# Mutating a helical minibinder against a bacterial AAA domain

## The target and its site

The target was a bacterial AAA domain-containing protein, of which the sequence used may represent a single domain. The site spanned helices, strands and connecting loops, and presented aromatic, aliphatic and charged side chains.

Target sequence: MFKRQLKMDLPKHQSAFLWGARQTGKSSFLKSNYPKSIYYDLLDTHELARLSKAPYLLREEILAAPKEQIKKPIIIDEIQKIPELLNEIHWLIENSPAHFILCGSSARKLKTQSTNILGGRAWPFYFSL

The starting binder was an 86-residue design with three helices.

Starting sequence: NELEDLLDDVEFESFMLEVLRSPNMVNLFVKSNWRMHVEEYGDDSEKARKKFEKKMRKSLKKEEKDVEKELKETEKKRDEVRKKLQ

Predicted starting complex, target first:
């Protein structure tokens, strides 16, 4: 698992999904490895409400951020809580240098029939322009 | 509790299905995985790309169908548990 993430150190503006069951240490791993990245925590009910009502704010905030800051990946934790953000994320990937780590989790472990796309515990997928 | 876990799983599985059904997201996945493939094997010819993409899209379509089946089962179980709590 972590050997794959080491190989994937997101060079050249690549984005990734990080999937896993809850309590697999994904949030701790991300905060340790990306301490200065912009971090949207969708378990925070204030953030959840804010971005649910106005998903376009993601785009506006990232476009206004200093360019040096968005060289690091933008982290959205629990992305499944606001699926509408995927449209804004896609636009940002296509129209700006922004790149993302999109984290999602469930109460049960992910199904073992999943390919590398969905992984067992926390397999990253890459996507880029 | 069982209902809360089922609601959480429905939310996650619905999101996964939405991602796998989004042409924009699928195209991003295919492009990203192709770049990783080229980095590992070195062959960036158009022929290699088309073969890789065809195989990848077929795999993603299979995954979509599997997630859809799983979501339907999770939704059914949620409804059964919810009915019992009424």
């Amino acid at each position: 698992m972590f050997k794959r993430q080491l190989k994937m150190d997101l060079p050249k503006h690549q984005s990734a999904f990080l999937w896993g069951a809850r309590q697999t240490g994904k949030s701790s791993f991300l905060k340790s490895n990306y301490p200065k990245s912009i971090y949207y925590d969708l378990l925070d009910t204030h953030e959840l409400a804010r971005l649910s009502k106005a998903p376009y704010l993601l785009r506006e905030e990232i476009l206004a951020a200093p360019k040096e800051q968005i060289k690091k990946p933008i982290i959205i934790d629990e992305i499944q809580k606001i699926p509408e953000l995927l449209n804004e994320i896609h636009w940002l990937i296509e129209n700006s240098p922004a790149h993302f780590i999109l984290c999602g989790s469930s109460a049960r472990k992910l199904k073992t029939q999943s390919t590398n796309i969905l992984g067992g515990r926390a397999w990253p997928f890459y996507f880029s322009l | 509790n069982e209902l809360e876990d089922l609601l959480d799983d429905v939310e996650f599985e619905s999101f996964m299905l939405e991602v796998l059904r989004s042409p924009n997201m699928v195209n991003l996945f295919v492009k990203s995985n192709w770049r990783m493939h080229v980095e590992e094997y070195g062959d960036d010819s158009e022929k290699a790309r088309k073969k890789f993409e065809k195989k990848m899209r077929k795999s993603l379509k299979k995954e979509e169908k599997d997630v859809e089946k799983e979501l339907k089962e999770t939704e059914k179980k949620r409804d059964e548990v919810r009915k019992k709590l009424q």

All structures and binding outcomes described here came from computation, and none was measured. Each trial mutated the best design so far and was compared with it.

## Helix 2 and the His90 patch

In trial 1, the helix 2 mutations Asn24Ser and Met36Tyr sharply decreased predicted affinity. Asn24 had rested on target His90, whereas Met36 had no consistent partner. No reliable complex emerged, so lost packing at 24 could not be distinguished from added bulk at 36.

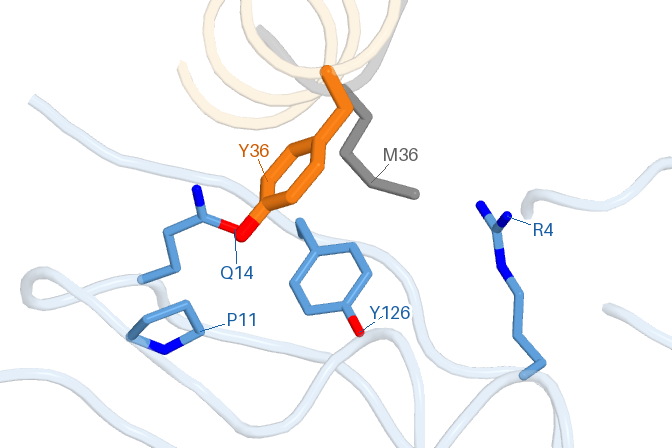
Met36Tyr, overlaid on the earlier pose near target Pro11, Gln14 and Tyr126, with the old side chain gray, the new one orange and target residues blue. These views use one predicted model apiece and draw its polar contacts as dashes; the discussion ignores those that don't recur across predictions.

Trial 2 combined Leu28Lys with Lys31Arg and was expected to reduce affinity greatly. Leu28 had lain against target His90 and Ile93, while Lys31 made no stable contact. Placing a charge on a partly nonpolar patch was a plausible cause, but the mutations were not separated and the variant's pose was uncertain.

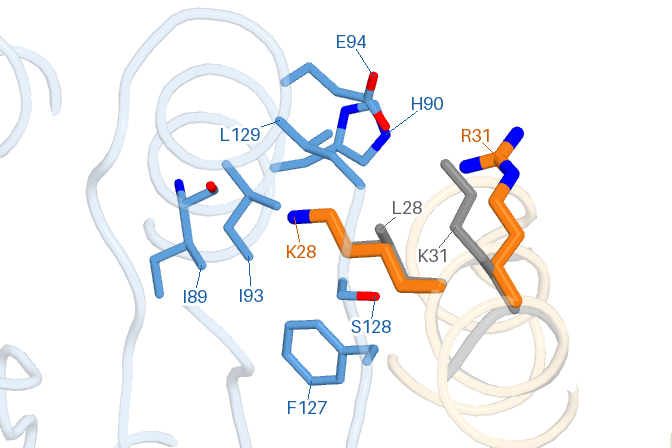
Leu28Lys and Lys31Arg, overlaid on the earlier pose near target His90, Ile93 and Phe127.

## The Gln80 region and the aromatic strands

Predicted affinity increased in trial 3 with Glu11Gln and Phe29Met. In helix 1, Gln11 gave up the salt bridge to target Lys81 but lay against both Gln80 and Lys81. In helix 2, Met29 reached target Phe125 and Phe127, where Phe29 had found no lasting contact, perhaps because a flexible chain fitted more readily between rings. Binder Ser32 also gained a hydrogen bond to target Gln14. This variant became the best design so far.

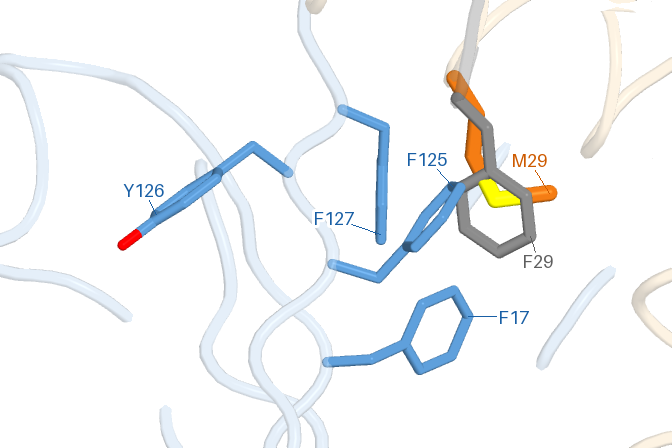
Phe29Met beside target Phe17, Phe125 and Phe127.

Trial 4 paired Phe15Met with the reversion Met29Phe, and predicted affinity fell steeply. Binder Phe15 had occupied a largely hydrophobic pocket of target Phe17, Trp19, Ile79, Gln80, Pro83 and Leu86. The variant could not be placed reliably. Since the starting design had tolerated Phe29, suspicion fell mainly on losing the ring at 15.

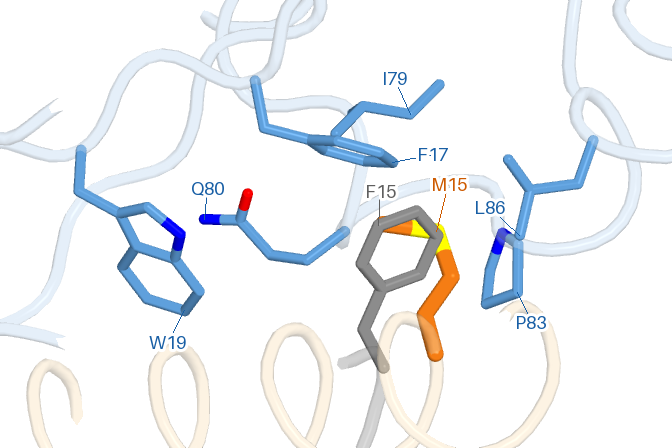
Phe15Met among target Phe17, Trp19, Ile79 and Leu86.

With Leu28Thr and Met56Val, trial 5 brought a large decrease in predicted affinity. Thr28 hydrogen-bonded to target His90 and Glu94 and still touched Ile93, but lost Phe127 as the binder shifted. Neither residue at 56, in helix 3, engaged the target consistently. The new polar contacts probably failed to replace leucine's nonpolar packing.

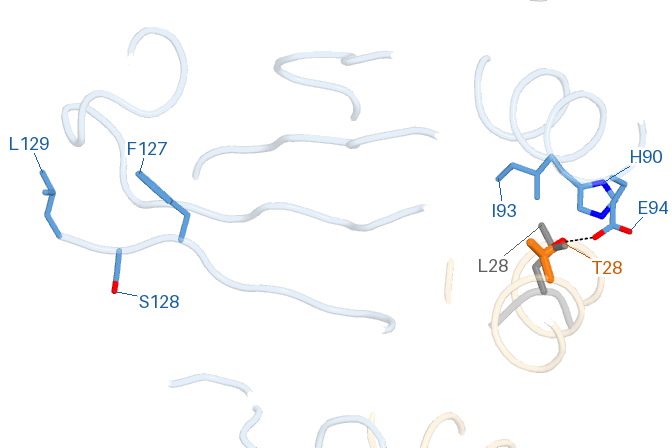
Leu28Thr beside target His90, Ile93, Glu94 and Phe127.

Asn33Ala, in trial 6, was expected to enhance affinity and was carried forward. It removed a hydrogen bond to the backbone of target Tyr126, and some neighbouring packing also disappeared, although binder Glu70 gained a salt bridge to target Arg108. These contacts did not readily explain the improvement; alanine's preference for helices may have contributed.

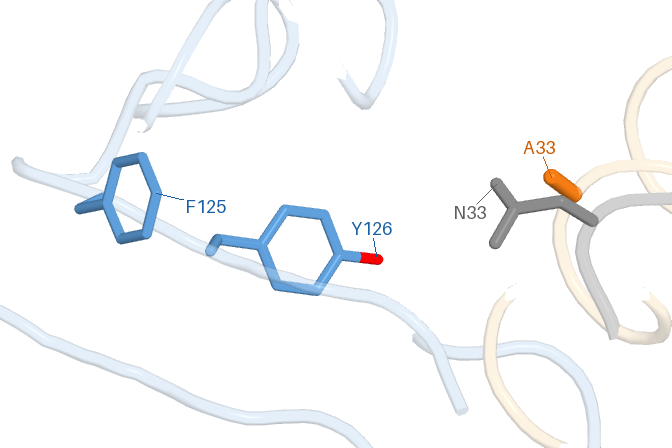
Asn33Ala near target Phe125 and Tyr126.

## The Gln14 loop and the Ser106 region

Trial 7 introduced Arg35His and Lys62Ser, which decreased predicted affinity. In helix 2, His35 settled against target Gln14, which arginine had only grazed. In helix 3, Ser62 lost the lysine's hydrogen bond to target Gln113. The pose also moved, leaving the cause unresolved.

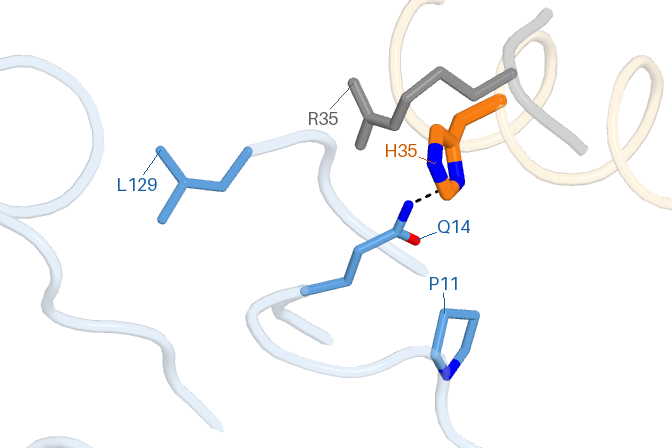
Arg35His near target Pro11, Gln14 and Leu129.

Phe12Arg and Ser32Leu together were expected to reduce affinity severely in trial 8. Binder Phe12 had covered target Trp19, Gly104, Ser105, Ser106 and Leu110, and Ser32 had hydrogen-bonded to target Gln14 and Ser128. No dependable pose remained. Either a charge near target Arg22 and Arg108 or the loss of the serine hydroxyl could have been responsible.

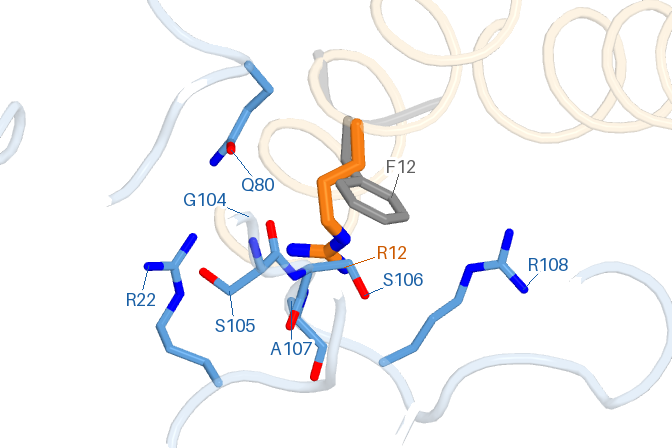
Phe12Arg, overlaid on the earlier pose near target Arg22, Ser105, Ser106 and Arg108.

In trial 9, predicted affinity decreased with Asp9Glu and Gln11Met. Binder Asp9 had formed a salt bridge with target Arg108 and a hydrogen bond to the Ala107 backbone, whereas Glu9 merely brushed Ser106. Met11 kept target Gln80 but lost Lys81, and binder Glu13 and Glu70 lost their salt bridges to Arg108. Aspartate's shorter reach may have suited this loop, although it was not tested alone.

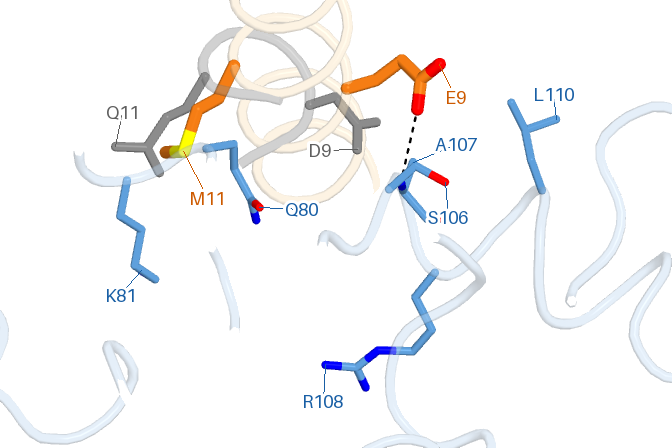
Asp9Glu and Gln11Met near target Gln80, Lys81, Ala107 and Arg108.

The reversion Gln11Glu left predicted affinity essentially unchanged in trial 10 and was not retained. It restored the salt bridge to target Lys81, whose benefit may have been offset by the cost of desolvating the charges. This suggested that Met29 had supplied the gain in trial 3.

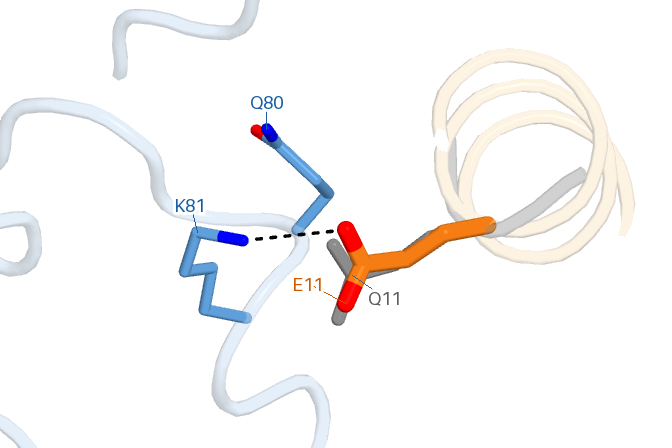
Gln11Glu beside target Gln80 and Lys81.

Trial 11, with Met36Asn and Met56Ile, made little difference to predicted affinity, and neither mutation was kept. Asn36, like methionine, only skimmed target Gln14 and Ser128, while Ile56 made firmer contact with target Ile117. Both positions appeared peripheral in this design.

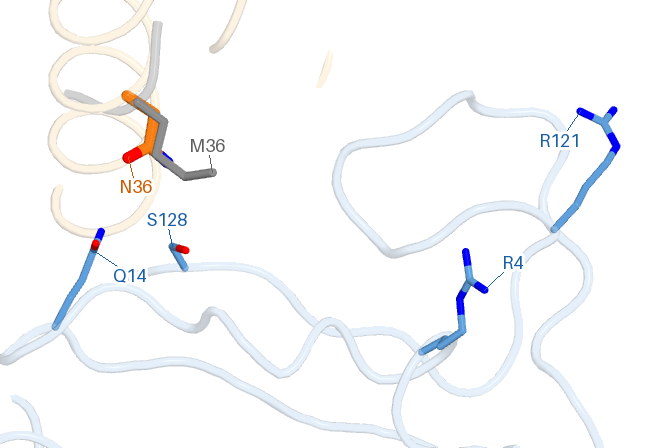
Met36Asn near target Gln14 and Ser128.

## The Leu86 surface and helix 3

Glu13Leu and Met25Phe were expected to enhance affinity in trial 12, and the variant became the best design so far. Leu13 traded a salt bridge with target Arg108 for packing against Leu110. Met25 had touched target Leu86 and His90; Phe25 also reached Phe17, Ile89 and Phe127. As the pose adjusted, binder Val19 gained target Leu86 and binder Leu28 regained Phe127. Broader hydrophobic burial probably outweighed the lost charge pairs, though the two mutations shared the credit.

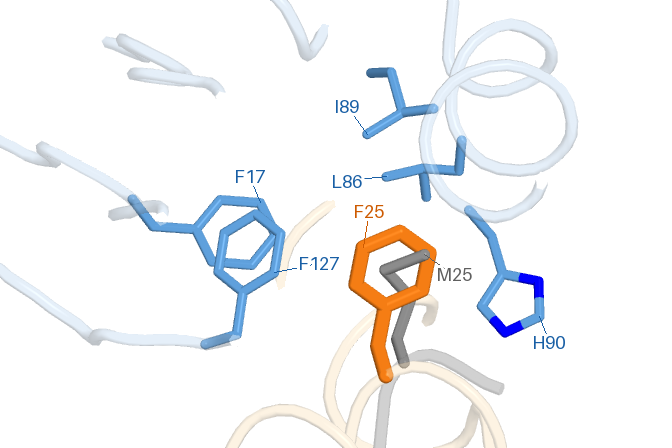
Met25Phe among target Phe17, Leu86, Ile89, His90 and Phe127.

In trial 13, Phe25Ser alone caused a large drop in predicted affinity. Serine hydrogen-bonded to target His90 but abandoned the surrounding hydrophobic residues, and binder Val19 and Leu28 lost contacts too. A small hydroxyl apparently could not substitute for filling this pocket.

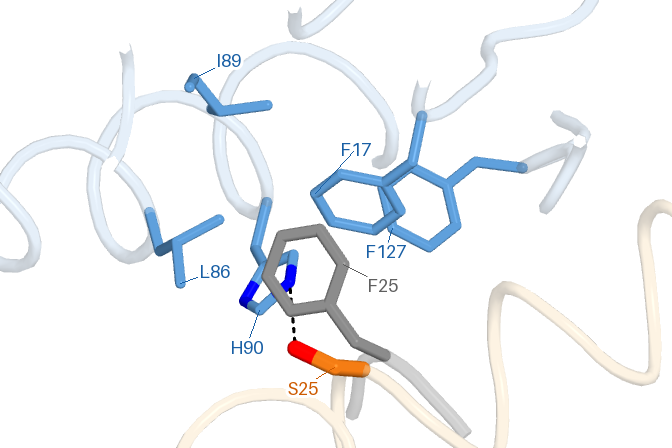
Phe25Ser among target Phe17, Leu86, His90 and Phe127.

Predicted affinity decreased sharply with Glu63Gln in trial 14. This helix 3 glutamate had leaned on target Trp123 without a salt bridge, and the variant yielded no trustworthy pose. The contacts did not explain so large an effect from so conservative a mutation.

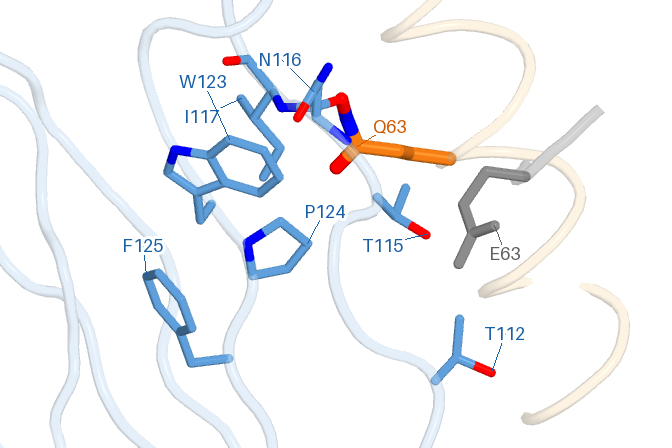
Glu63Gln near target Ile117, Trp123 and Phe125.

Trial 15 combined Lys31Val and Ser32Asp and was expected to reduce affinity. Val31 lost the lysine's contact with target Leu129. Asp32 preserved the hydrogen bond to target Gln14 and added one to the Phe127 backbone, but binder Phe25 lost target Ile89. The extra bond seemingly did not compensate for the poorer packing.

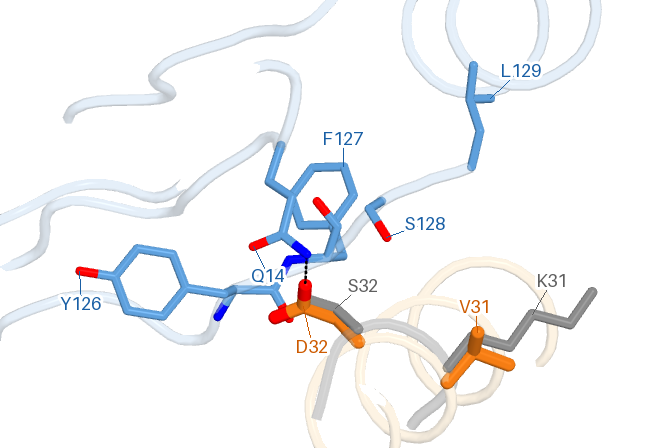
Ser32Asp and Lys31Val near target Gln14, Phe127 and Leu129.

A large decrease in predicted affinity followed Phe12Thr and Phe25Met in trial 16. Thr12 retained target Trp19 and hydrogen-bonded to the Ser105 backbone, but covered far less surface. Met25 lacked the ring's contacts with target Ile89 and His90. Both aromatic anchors had been replaced, so their contributions could not be separated.

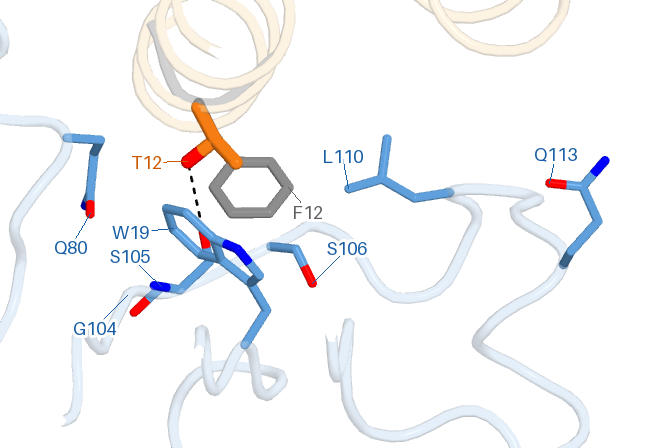
Phe12Thr beside target Trp19, Ser105, Ser106 and Leu110.

Glu18Ala, in trial 17, had no appreciable effect on predicted affinity and was set aside. This helix 1 position lost its contact with target Leu86. Binder Phe25 and Leu28 also lost target Phe127, while binder Glu63 gained Ile117. The glutamate appeared dispensable.

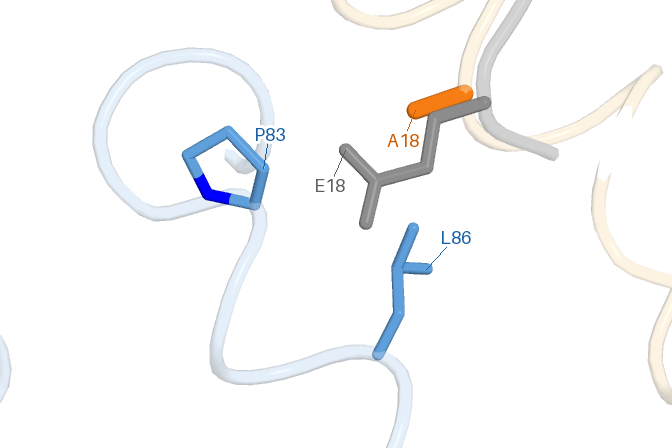
Glu18Ala near target Pro83 and Leu86.

Predicted affinity stayed about level with Glu63Phe in trial 18, so the glutamate was kept. The ring exchanged target Trp123 for Thr112, Thr115, Ile117 and Phe125, yet wider contact brought no advantage. Because an uncharged residue was tolerated, the glutamine result could not be attributed simply to lost charge.

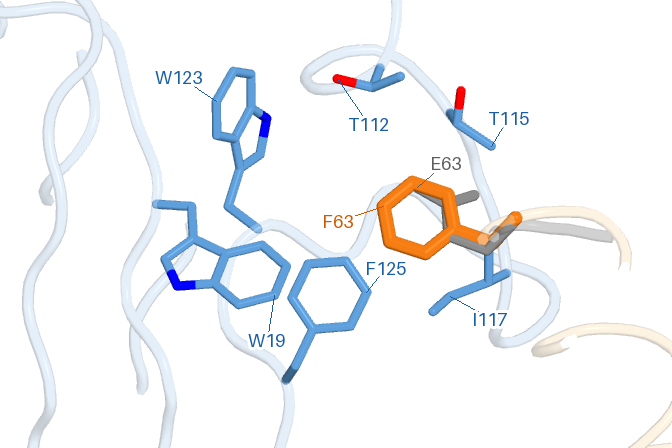
Glu63Phe near target Thr112, Ile117, Trp123 and Phe125.

In trial 19, Phe25Lys and Glu70Ser were expected to reduce affinity greatly. Lysine brought a charge to the hydrophobic pocket, while serine replaced a helix 3 glutamate that had hydrogen-bonded to the backbone of target Lys111 and Thr112. Either might have disrupted the complex, which could not be modelled reliably.

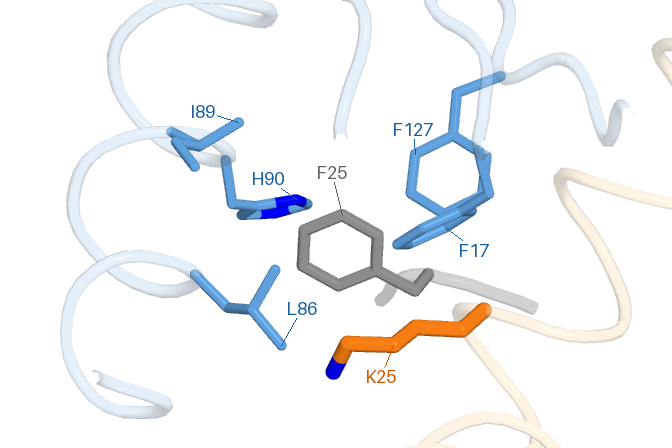
Phe25Lys among target Phe17, Leu86, Ile89, His90 and Phe127.

## The complete interface

The best design overall came from trial 12 and carried Glu11Gln, Glu13Leu, Met25Phe, Phe29Met and Asn33Ala. Its predicted affinity was far higher than that of the starting design, and its interface was modelled with confidence.

Final sequence: NELEDLLDDVQFLSFMLEVLRSPNFVNLMVKSAWRMHVEEYGDDSEKARKKFEKKMRKSLKKEEKDVEKELKETEKKRDEVRKKLQ

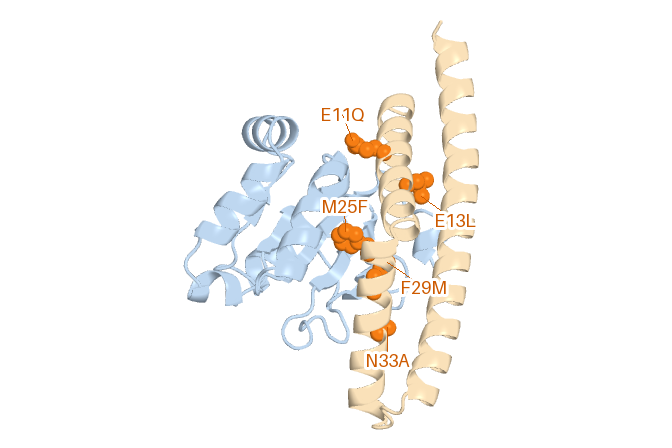
The final complex, with the target pale blue, the binder pale orange and side chains that differ from the start shown as orange spheres.

The predictions favored a broad hydrophobic core: binder Phe12 over target Trp19 and Gly104 to Ser106, Phe15 against Phe17 and Trp19, Phe25 between Leu86 and Phe127, and Leu28 on His90 and Ile93. The evidence was most direct at 25, since the others changed only in pairs. Binder Leu13 and Met29 extended this surface to target Leu110 and Phe125.

At the rim, the favored design had a short acid at binder position 9 facing target Arg108, serine at 32 facing Gln14, alanine at 33, and glutamate at 70 facing the Lys111 and Thr112 backbone. Position 11 accepted glutamine or glutamate, and 18 accepted alanine; 63 accepted glutamate or phenylalanine but not glutamine. Above all, the predictions argued against small polar or charged side chains in the core, where new hydrogen bonds never made up for lost hydrophobic packing.